The surface that this nanobody covered on the MafI family immunity protein of Proteus mirabilis was largely helical. One helical stretch ended in a cluster of acidic residues, and another presented asparagine, leucine and tyrosine side chains close to the C-terminus.

Target sequence: MMNEFYNFGLTFSGRLTEEQIKFALSYLEFNEWGIALDTFCTYLCDEDVNINLHEYDTLLRFNQEMGMPLSRNVILYLRNLVSQ

Starting nanobody: EVQLVESGGGLVQPGGSLRLSCAASGFTFNSYTRIHWVRRAPGKGEELVARLRLDNGKTYYADSVKGRFTISADISKNTAYLQMNSLRVEDTAVYYCARFEKTGPPPRSSYITIHWGQGTLVTVSS

Predicted complex (target, then binder):
């Protein structure tokens, strides 16, 4: 699970800066999975990063598996980042 | 006290135009403000129509409306707009204006606030 999220984060190279990706994923080193996901999604929202439906569904699965760290507002904002 | 009020909806024939407004009161649009127009057609879920970032003016449009709709804002009037041209029957929906604002940097995503308008009905019928 942690390796899957880590690898998922790396696929955003070019859409997020390497510094943003590194910072968000660094929380995994401290076993802070919820904070890592929340930080990563916050960067997506801040930068209005377009994502596809598969990526959105993957983030929702991580959210469920990590005990729902994302607020409802973040989830709604992410849904609006899904491009067709 | 914080309110978003949509207006400008109504009945229009296919090919017609409408301009929706979203007036804010109780707060001022700023560089952290993001405006989304979302619509809900009868029996359907919410569909994103357009996004606007006030810090850089960047926009995004759903493929279904691209080239026909234009999102804009007039900060001096604290109002956002959706210009809808070449309207089609499938554009019939209640249109909602949503304002998002962040109050802090990561990892403080829980501080994203949302304000919704009441919605305005657009009916496109021949």
């Amino acid at each position: 699970m942690m390796n899957e999220f880590y690898n998922f984060g790396l696929t955003f190279s070019g859409r997020l800066t390497e510094e943003q990706i590194k910072f968000a994923l660094s929380y995994l080193e401290f076993n802070e999975w919820g904070i890592a996901l929340d930080t990563f999604c916050t960067y997506l929202c801040d930068e209005d990063v377009n994502i596809n439906l598969h990526e959105y569904d993957t983030l929702l699965r991580f959210n469920q598996e990590m005990g729902m760290p994302l607020s409802r507002n973040v989830i709604l904002y992410l849904r609006n980042l899904v491009s067709q | 006290e914080v309110q978003l009020v949509e207006s400008g909806g109504g009945l229009v024939q296919p090919g017609g135009s409408l301009r929706l407004s979203c007036a804010a009161s109780g707060f001022t649009f700023n560089s952290y403000t993001r405006i989304h127009w979302v619509r809900r057609a009868p029996g359907k879920g919410e569909e994103l129509v357009a996004r606007l970032r006030l810090d850089n003016g960047k926009t995004y449009y759903a493929d279904s409306v691209k080239g026909r709709f234009t999102i804009s804002a007039d900060i001096s009037k604290n109002t956002a707009y959706l210009q809808m041209n070449s309207l089609r029957v499938e554009d019939t929906a209640v249109y909602y204006c949503a304002r998002f604002e962040k109050t802090g940097p990561p990892p403080r995503s829980s501080y994203i606030t949302i304000h919704w308008g009441q919605g305005t009905l657009v009916t496109v019928s021949s």

Every structure and every effect on binding described here came from computation, with nothing measured at the bench. Numbering runs sequentially along each chain and follows no antibody scheme.

In the starting model, the nanobody's CDR1 lay against target Cys45, Asp46, Asp48, Tyr77 and Asn80. CDR2 reached from target Asp48 and Asn50 to the C-terminal tail, while CDR3 spanned the target helices bearing Tyr43 and Leu76. Each trial made one or more replacements in the baseline, the best nanobody so far, and was compared with it.

The first trial changed Arg34 to Phe in CDR1, and predicted affinity was far lower. The arginine had formed a salt bridge with target Asp48, hydrogen-bonded to the backbone of Cys45 and Asp46, and both leaned on and hydrogen-bonded to Tyr77. The variant could not be placed reliably, probably because a phenyl ring offers neither charge nor hydrogen-bond donors to that acidic helix end.

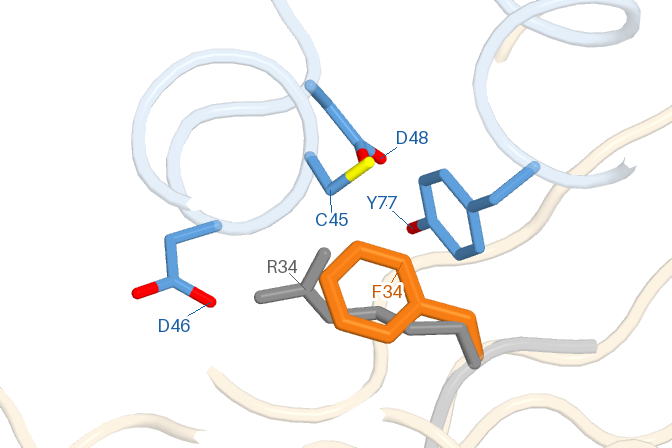
Arg34 to Phe, laid onto the baseline pose, with the old side chain gray, the new one orange, and target Cys45, Asp46, Asp48 and Tyr77 blue. In every panel, a dashed line is a polar contact in that particular model; the text follows the consensus of the predictions, so the two can differ.

With Arg51 to Lys in CDR2, the nanobody was predicted to bind far worse. Arg51 had hydrogen-bonded to target Asn50 and the Asn80 backbone while resting against Asn80 and Leu81. Lysine kept the charge yet gave no dependable pose, which suggested that the reach and multiple donors of the guanidinium group mattered.

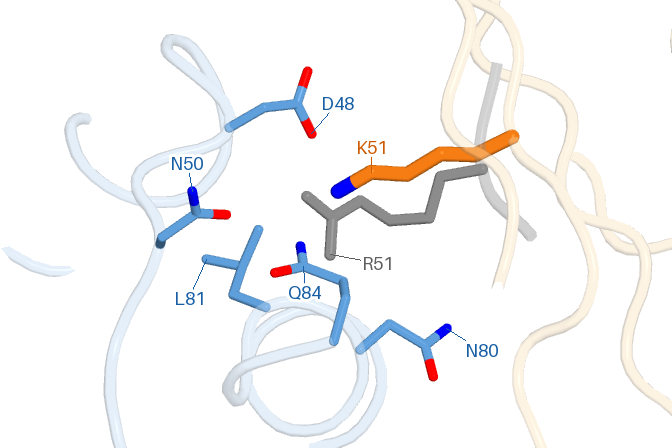
Arg51 to Lys beside target Asn50, Asn80 and Leu81.

The third trial combined Lys102 to Arg, Tyr111 to Ala and Ile114 to Tyr in CDR3, with a strongly negative predicted effect. Lys102 had paired with target Asp46, Ile114 had lain against target Asn73 and Leu76, and Tyr111 had no consistent partner. The larger side chains may have crowded the interface, but no credible complex emerged, and no single replacement could be blamed.

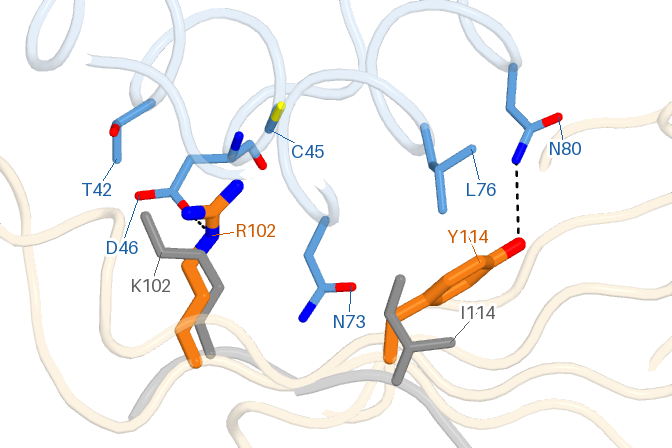
Lys102 to Arg and Ile114 to Tyr, with target Asp46, Asn73 and Leu76.

Changing Phe100 to Arg in CDR3 left predicted affinity much lower. The ring had sat against target Leu76 and Tyr77, and the variant had no well-defined binding mode. Burying a charge on that largely nonpolar patch was presumably costly.

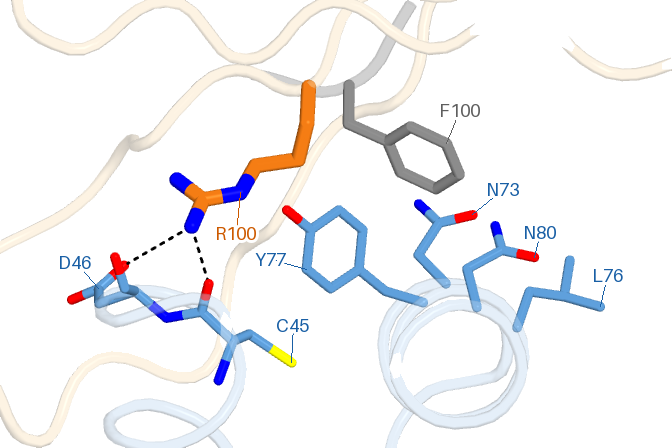
Phe100 to Arg near target Leu76 and Tyr77.

Arg34 to Tyr, Pro106 to Val and Ile114 to Gln came together, and the predicted effect was strongly negative. Besides the arginine's polar network, they affected the proline's contact with target Thr42 and Tyr43 and the isoleucine's with target Asn73 and Leu76. The pose became uncertain, and the individual contributions could not be separated.

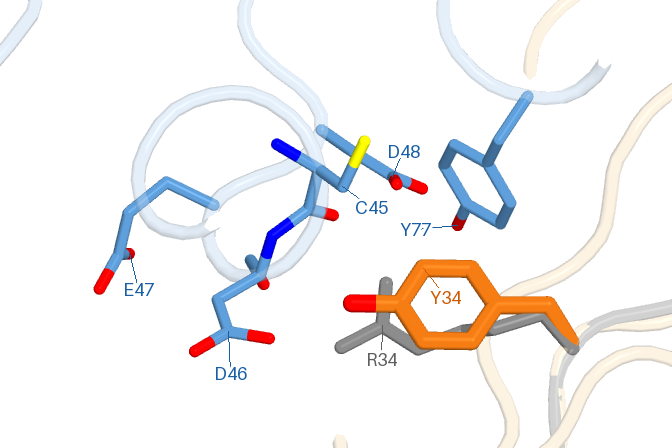
Arg34 to Tyr, overlaid on the baseline pose, with target Cys45, Asp46, Asp48 and Tyr77.

Pro107 to Leu in CDR3 left predicted affinity about the same. The proline had touched target Thr39, whereas leucine reached Phe23 and Tyr43. Nanobody Ile112 gained target Cys45, but nanobody Pro106 lost target Thr42 and Tyr43. Gains and losses apparently cancelled, and the starting design remained the baseline.

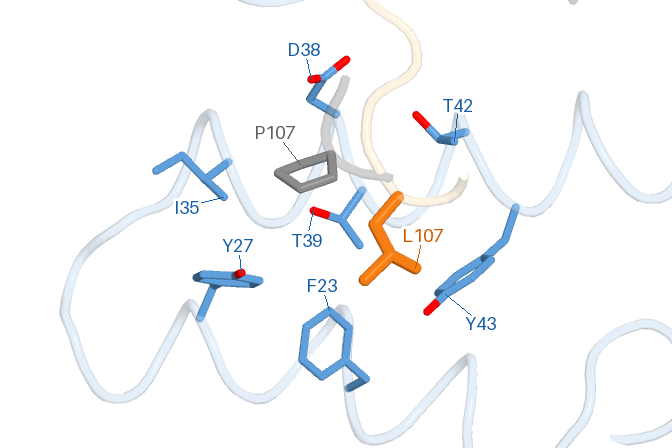
Pro107 to Leu among target Phe23, Thr39, Thr42 and Tyr43.

The variant with Arg108 to Phe in CDR3 was predicted to bind better. The arginine had made no lasting contact, and the phenylalanine only grazed target Asp38, so the contacts did not explain the gain. Phe108 entered the baseline.

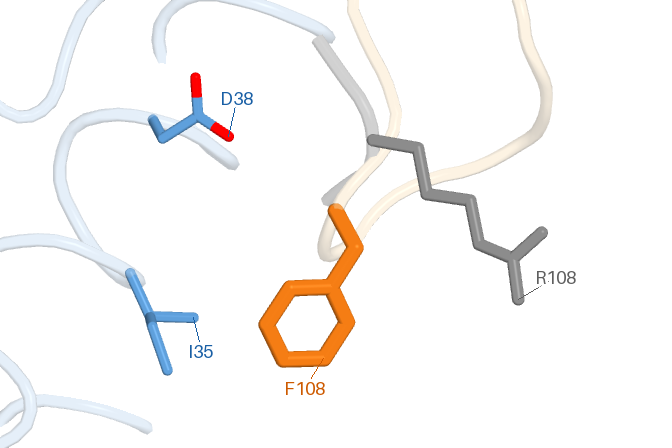
Arg108 to Phe near target Ile35 and Asp38.

The eighth trial joined Leu52 to Ile in CDR2 with Tyr111 to Glu and Ile114 to Val, and predicted affinity was higher. Position 52 had no regular target partner either way. Tyr111 had hydrogen-bonded to target Asp46 in this baseline, a bond that glutamate lacked, and Val114 kept target Asn73 but lost Leu76. Meanwhile nanobody Pro106 reached target Asp46, and nanobody Ser110 hydrogen-bonded to target Asp38 and touched Thr42. The loop may have settled more favorably, although no one replacement could take the credit. All three were carried forward.

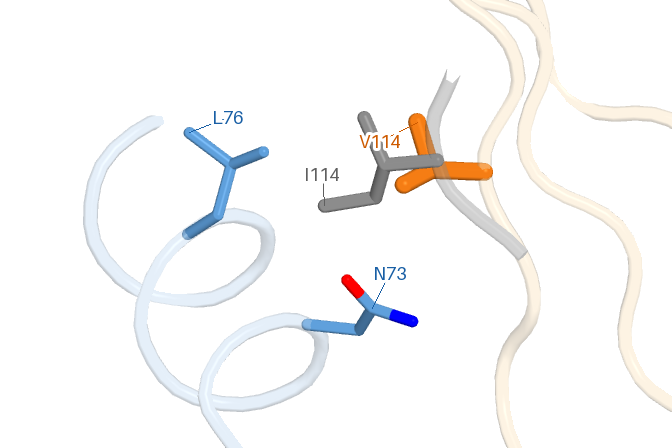
Ile114 to Val beside target Asn73 and Leu76.

A design carrying Arg34 to Val, Arg51 to Thr and Pro107 to Leu was predicted to bind far worse. Pro107 had by now been resting on target Phe23, while the arginines held the acidic helix end and target Asn50 and Asn80. No trustworthy pose remained, plausibly because short side chains could not reach those polar partners.

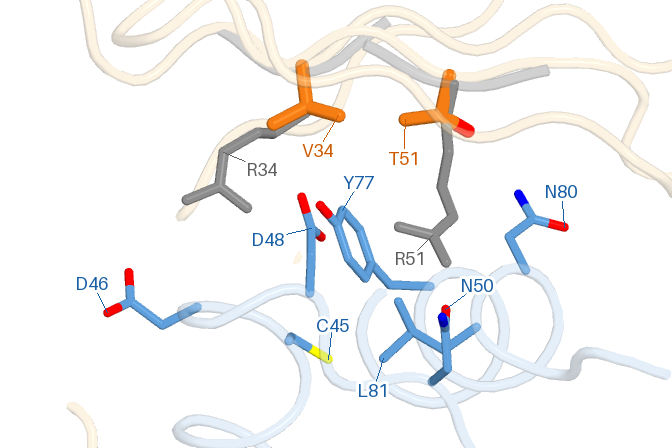
Arg34 to Val and Arg51 to Thr, superposed on the baseline pose, with target Asp46, Asp48, Asn50, Tyr77 and Asn80.

For Arg34 to Val alone, the predicted effect was also strongly negative. In this baseline the arginine formed salt bridges with target Asp46 and Asp48 as well as its hydrogen bonds. A small nonpolar residue here was enough by itself to leave the complex unresolved.

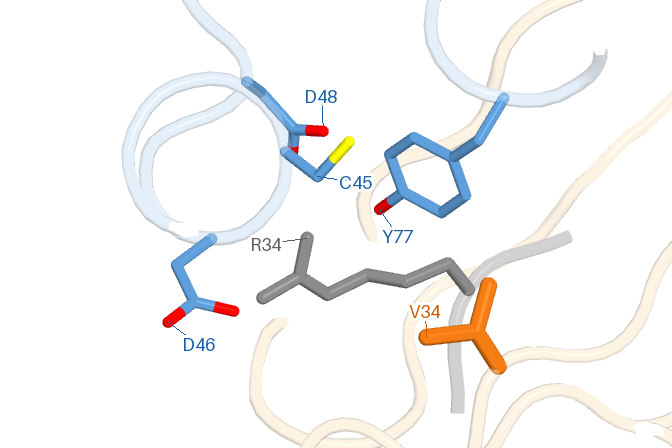
Arg34 to Val with target Cys45, Asp46, Asp48 and Tyr77.

Lys102 to Ile had a positive predicted effect. The lysine had still touched target Asp46, though without its original salt bridge, whereas isoleucine nestled against target Cys45 and Tyr77. Nanobody Pro105, Pro106 and Ile112 gained target Asp46, Thr39 and Val74, respectively, while Pro106 left Asp46 and nanobody Ser110 lost its contacts. A branched hydrocarbon probably suited this spot better than an unpaired charge, and Ile102 joined the baseline.

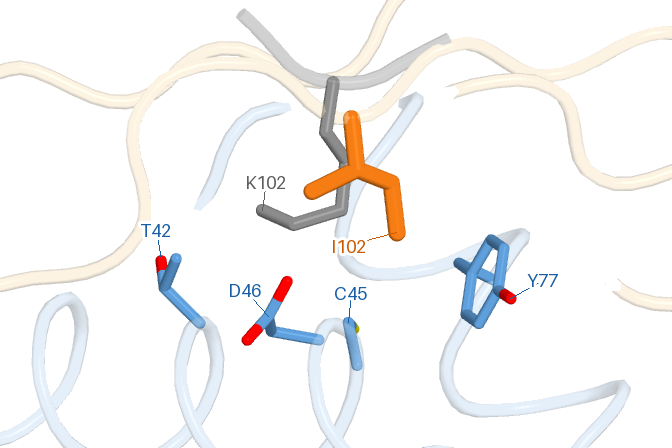
Lys102 to Ile among target Cys45, Asp46 and Tyr77.

After Arg34 to Asn, predicted affinity was far lower. The model found no secure placement. Asparagine can donate hydrogen bonds, but it is neutral and was probably too short to link target Asp46, Asp48 and Tyr77 as arginine had.

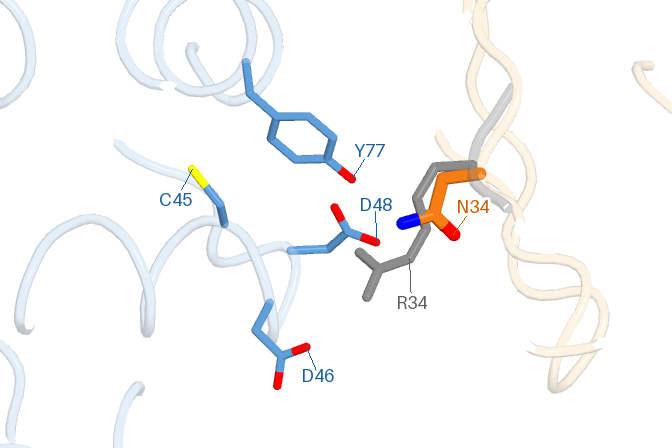
Arg34 to Asn, laid onto the baseline pose, with target Cys45, Asp46, Asp48 and Tyr77.

The thirteenth trial, Phe100 to Ile, gave lower predicted affinity. Isoleucine kept target Tyr77 but lost Leu76, as did nanobody Trp116 in the framework. Target Asp46 traded contact with nanobody Pro105 for packing with Arg34, and nanobody Val114 picked up target Asn73. The smaller side chain seemed to cover the nonpolar patch less fully than the ring.

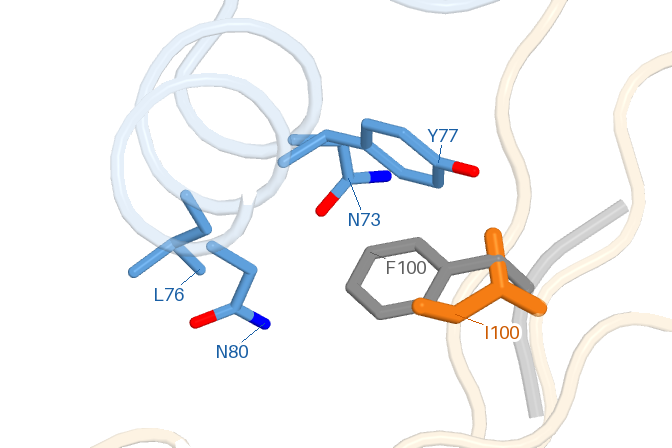
Phe100 to Ile beside target Asn73, Leu76 and Tyr77.

Combining Arg34 to Gly, Phe100 to Arg and Thr113 to Val gave a nanobody predicted to bind far worse. Thr113, in CDR3, had only brushed target Asn73. The other replacements removed the arginine's network and repeated a change already damaging alone, so either could plausibly explain the lack of a reliable pose.

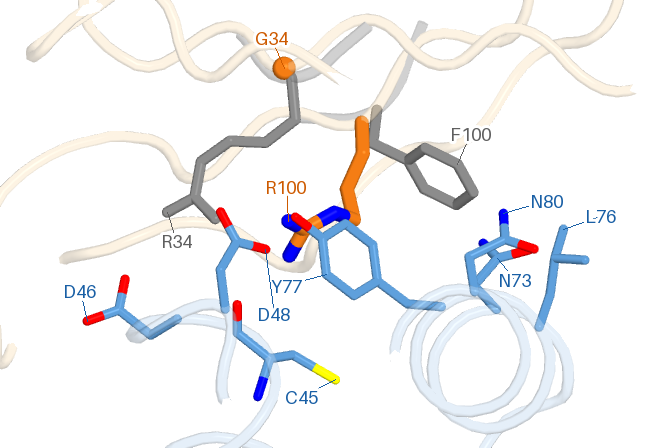
Phe100 to Arg and Arg34 to Gly, overlaid on the baseline pose, with target Asp46, Asp48, Leu76 and Tyr77.

The predicted effect of Ile112 to Gln in CDR3 was strongly negative. Isoleucine had fitted among target Cys45, Asn73, Val74 and Tyr77, and glutamine retained only the backbone hydrogen bond to Asn73. The nanobody shifted: its Val114 gained target Asn73, but its Ile102, Pro105 and Pro106 lost target Cys45, Asp46 and Tyr43, respectively. A polar amide was apparently a poor filler for this mostly hydrophobic space.

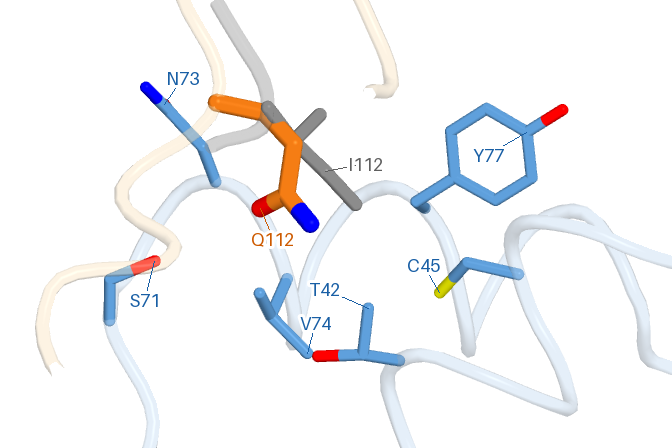
Ile112 to Gln among target Cys45, Asn73, Val74 and Tyr77.

Arg51 to Thr, tried alone, made predicted affinity far lower. Here the arginine had a salt bridge to target Asp48 alongside its hydrogen bonds to Asn50 and the Asn80 backbone. Threonine, like lysine earlier, yielded no convincing complex, again pointing to a need for the long guanidinium-tipped side chain.

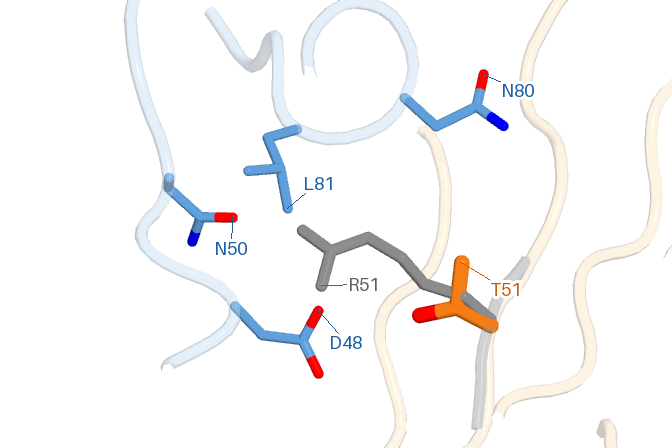
Arg51 to Thr, superposed on the baseline pose, with target Asp48, Asn50 and Asn80.

With Pro107 to Gly, the predicted effect was roughly neutral. Glycine gave up the proline's contact with target Phe23 but hydrogen-bonded through its backbone to target Tyr27, and nanobody Phe108 took over Phe23. Nanobody Pro105 and Pro106 lost target Asp46 and Thr39, respectively. The exchange appeared even, and the baseline kept its proline.

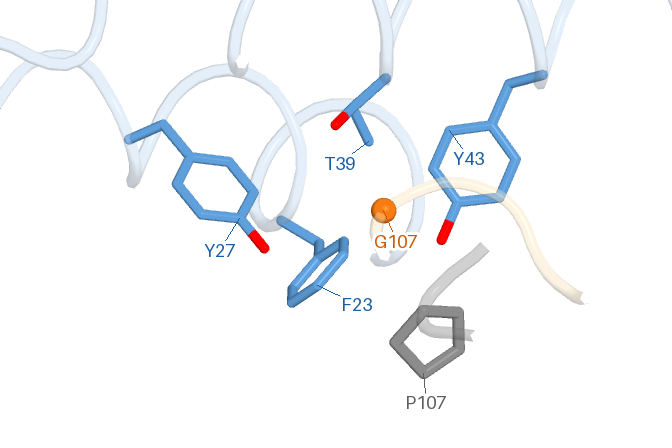
Pro107 to Gly near target Phe23, Tyr27 and Thr39.

Phe100 to Met produced a variant predicted to bind far worse. Methionine still touched target Leu76 and Tyr77, while nanobody Val114 gained target Asn73 and nanobody Pro105 lost target Asp46. These small differences did not account for so large a drop, though a flexible chain may have substituted poorly for a flat, rigid ring.

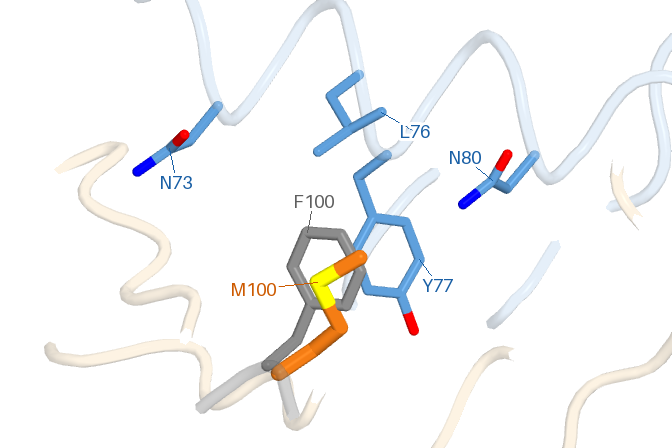
Phe100 to Met beside target Asn73, Leu76 and Tyr77.

The best design of the series carried Leu52 to Ile, Lys102 to Ile, Arg108 to Phe, Tyr111 to Glu and Ile114 to Val. It was predicted to bind far better than the start, with a confidently modelled interface.

Its sequence: EVQLVESGGGLVQPGGSLRLSCAASGFTFNSYTRIHWVRRAPGKGEELVARIRLDNGKTYYADSVKGRFTISADISKNTAYLQMNSLRVEDTAVYYCARFEITGPPPFSSEITVHWGQGTLVTVSS

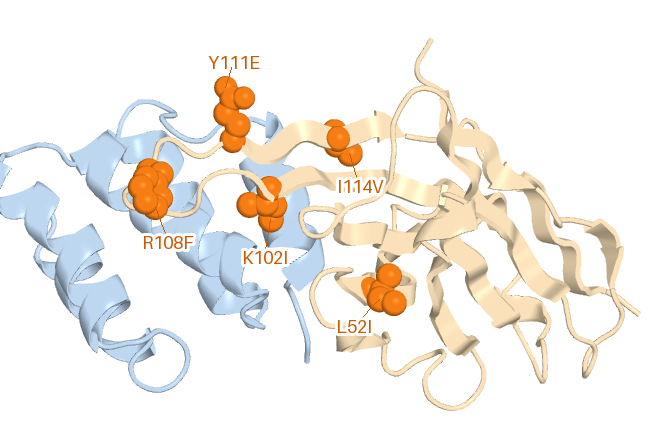
The whole final complex, with the target pale blue, the nanobody pale orange and the side chains that differ from the start as orange spheres.

Overall, the predictions favored arginine at nanobody positions 34 and 51, supplying charge and hydrogen bonds to target Asp46, Asp48, Asn50 and nearby backbone groups. Beside them they favored a hydrophobic core, with the ring of Phe100 on target Leu76 and Tyr77 and isoleucines at 102 and 112 against target Cys45 and Tyr77. Nanobody His36, Arg53 and Tyr60 and framework Glu46, Leu48 and Trp116 also made contacts but were never varied. Phenylalanine was preferred to arginine at 108 for unclear reasons, Ile52, Glu111 and Val114 were supported only as a set, and position 107 tolerated both leucine and glycine. The changes to avoid, by these predictions, were replacing Arg34 or Arg51 (even with lysine at 51), exchanging the ring at 100 for an aliphatic or charged side chain, and putting a polar amide at 112.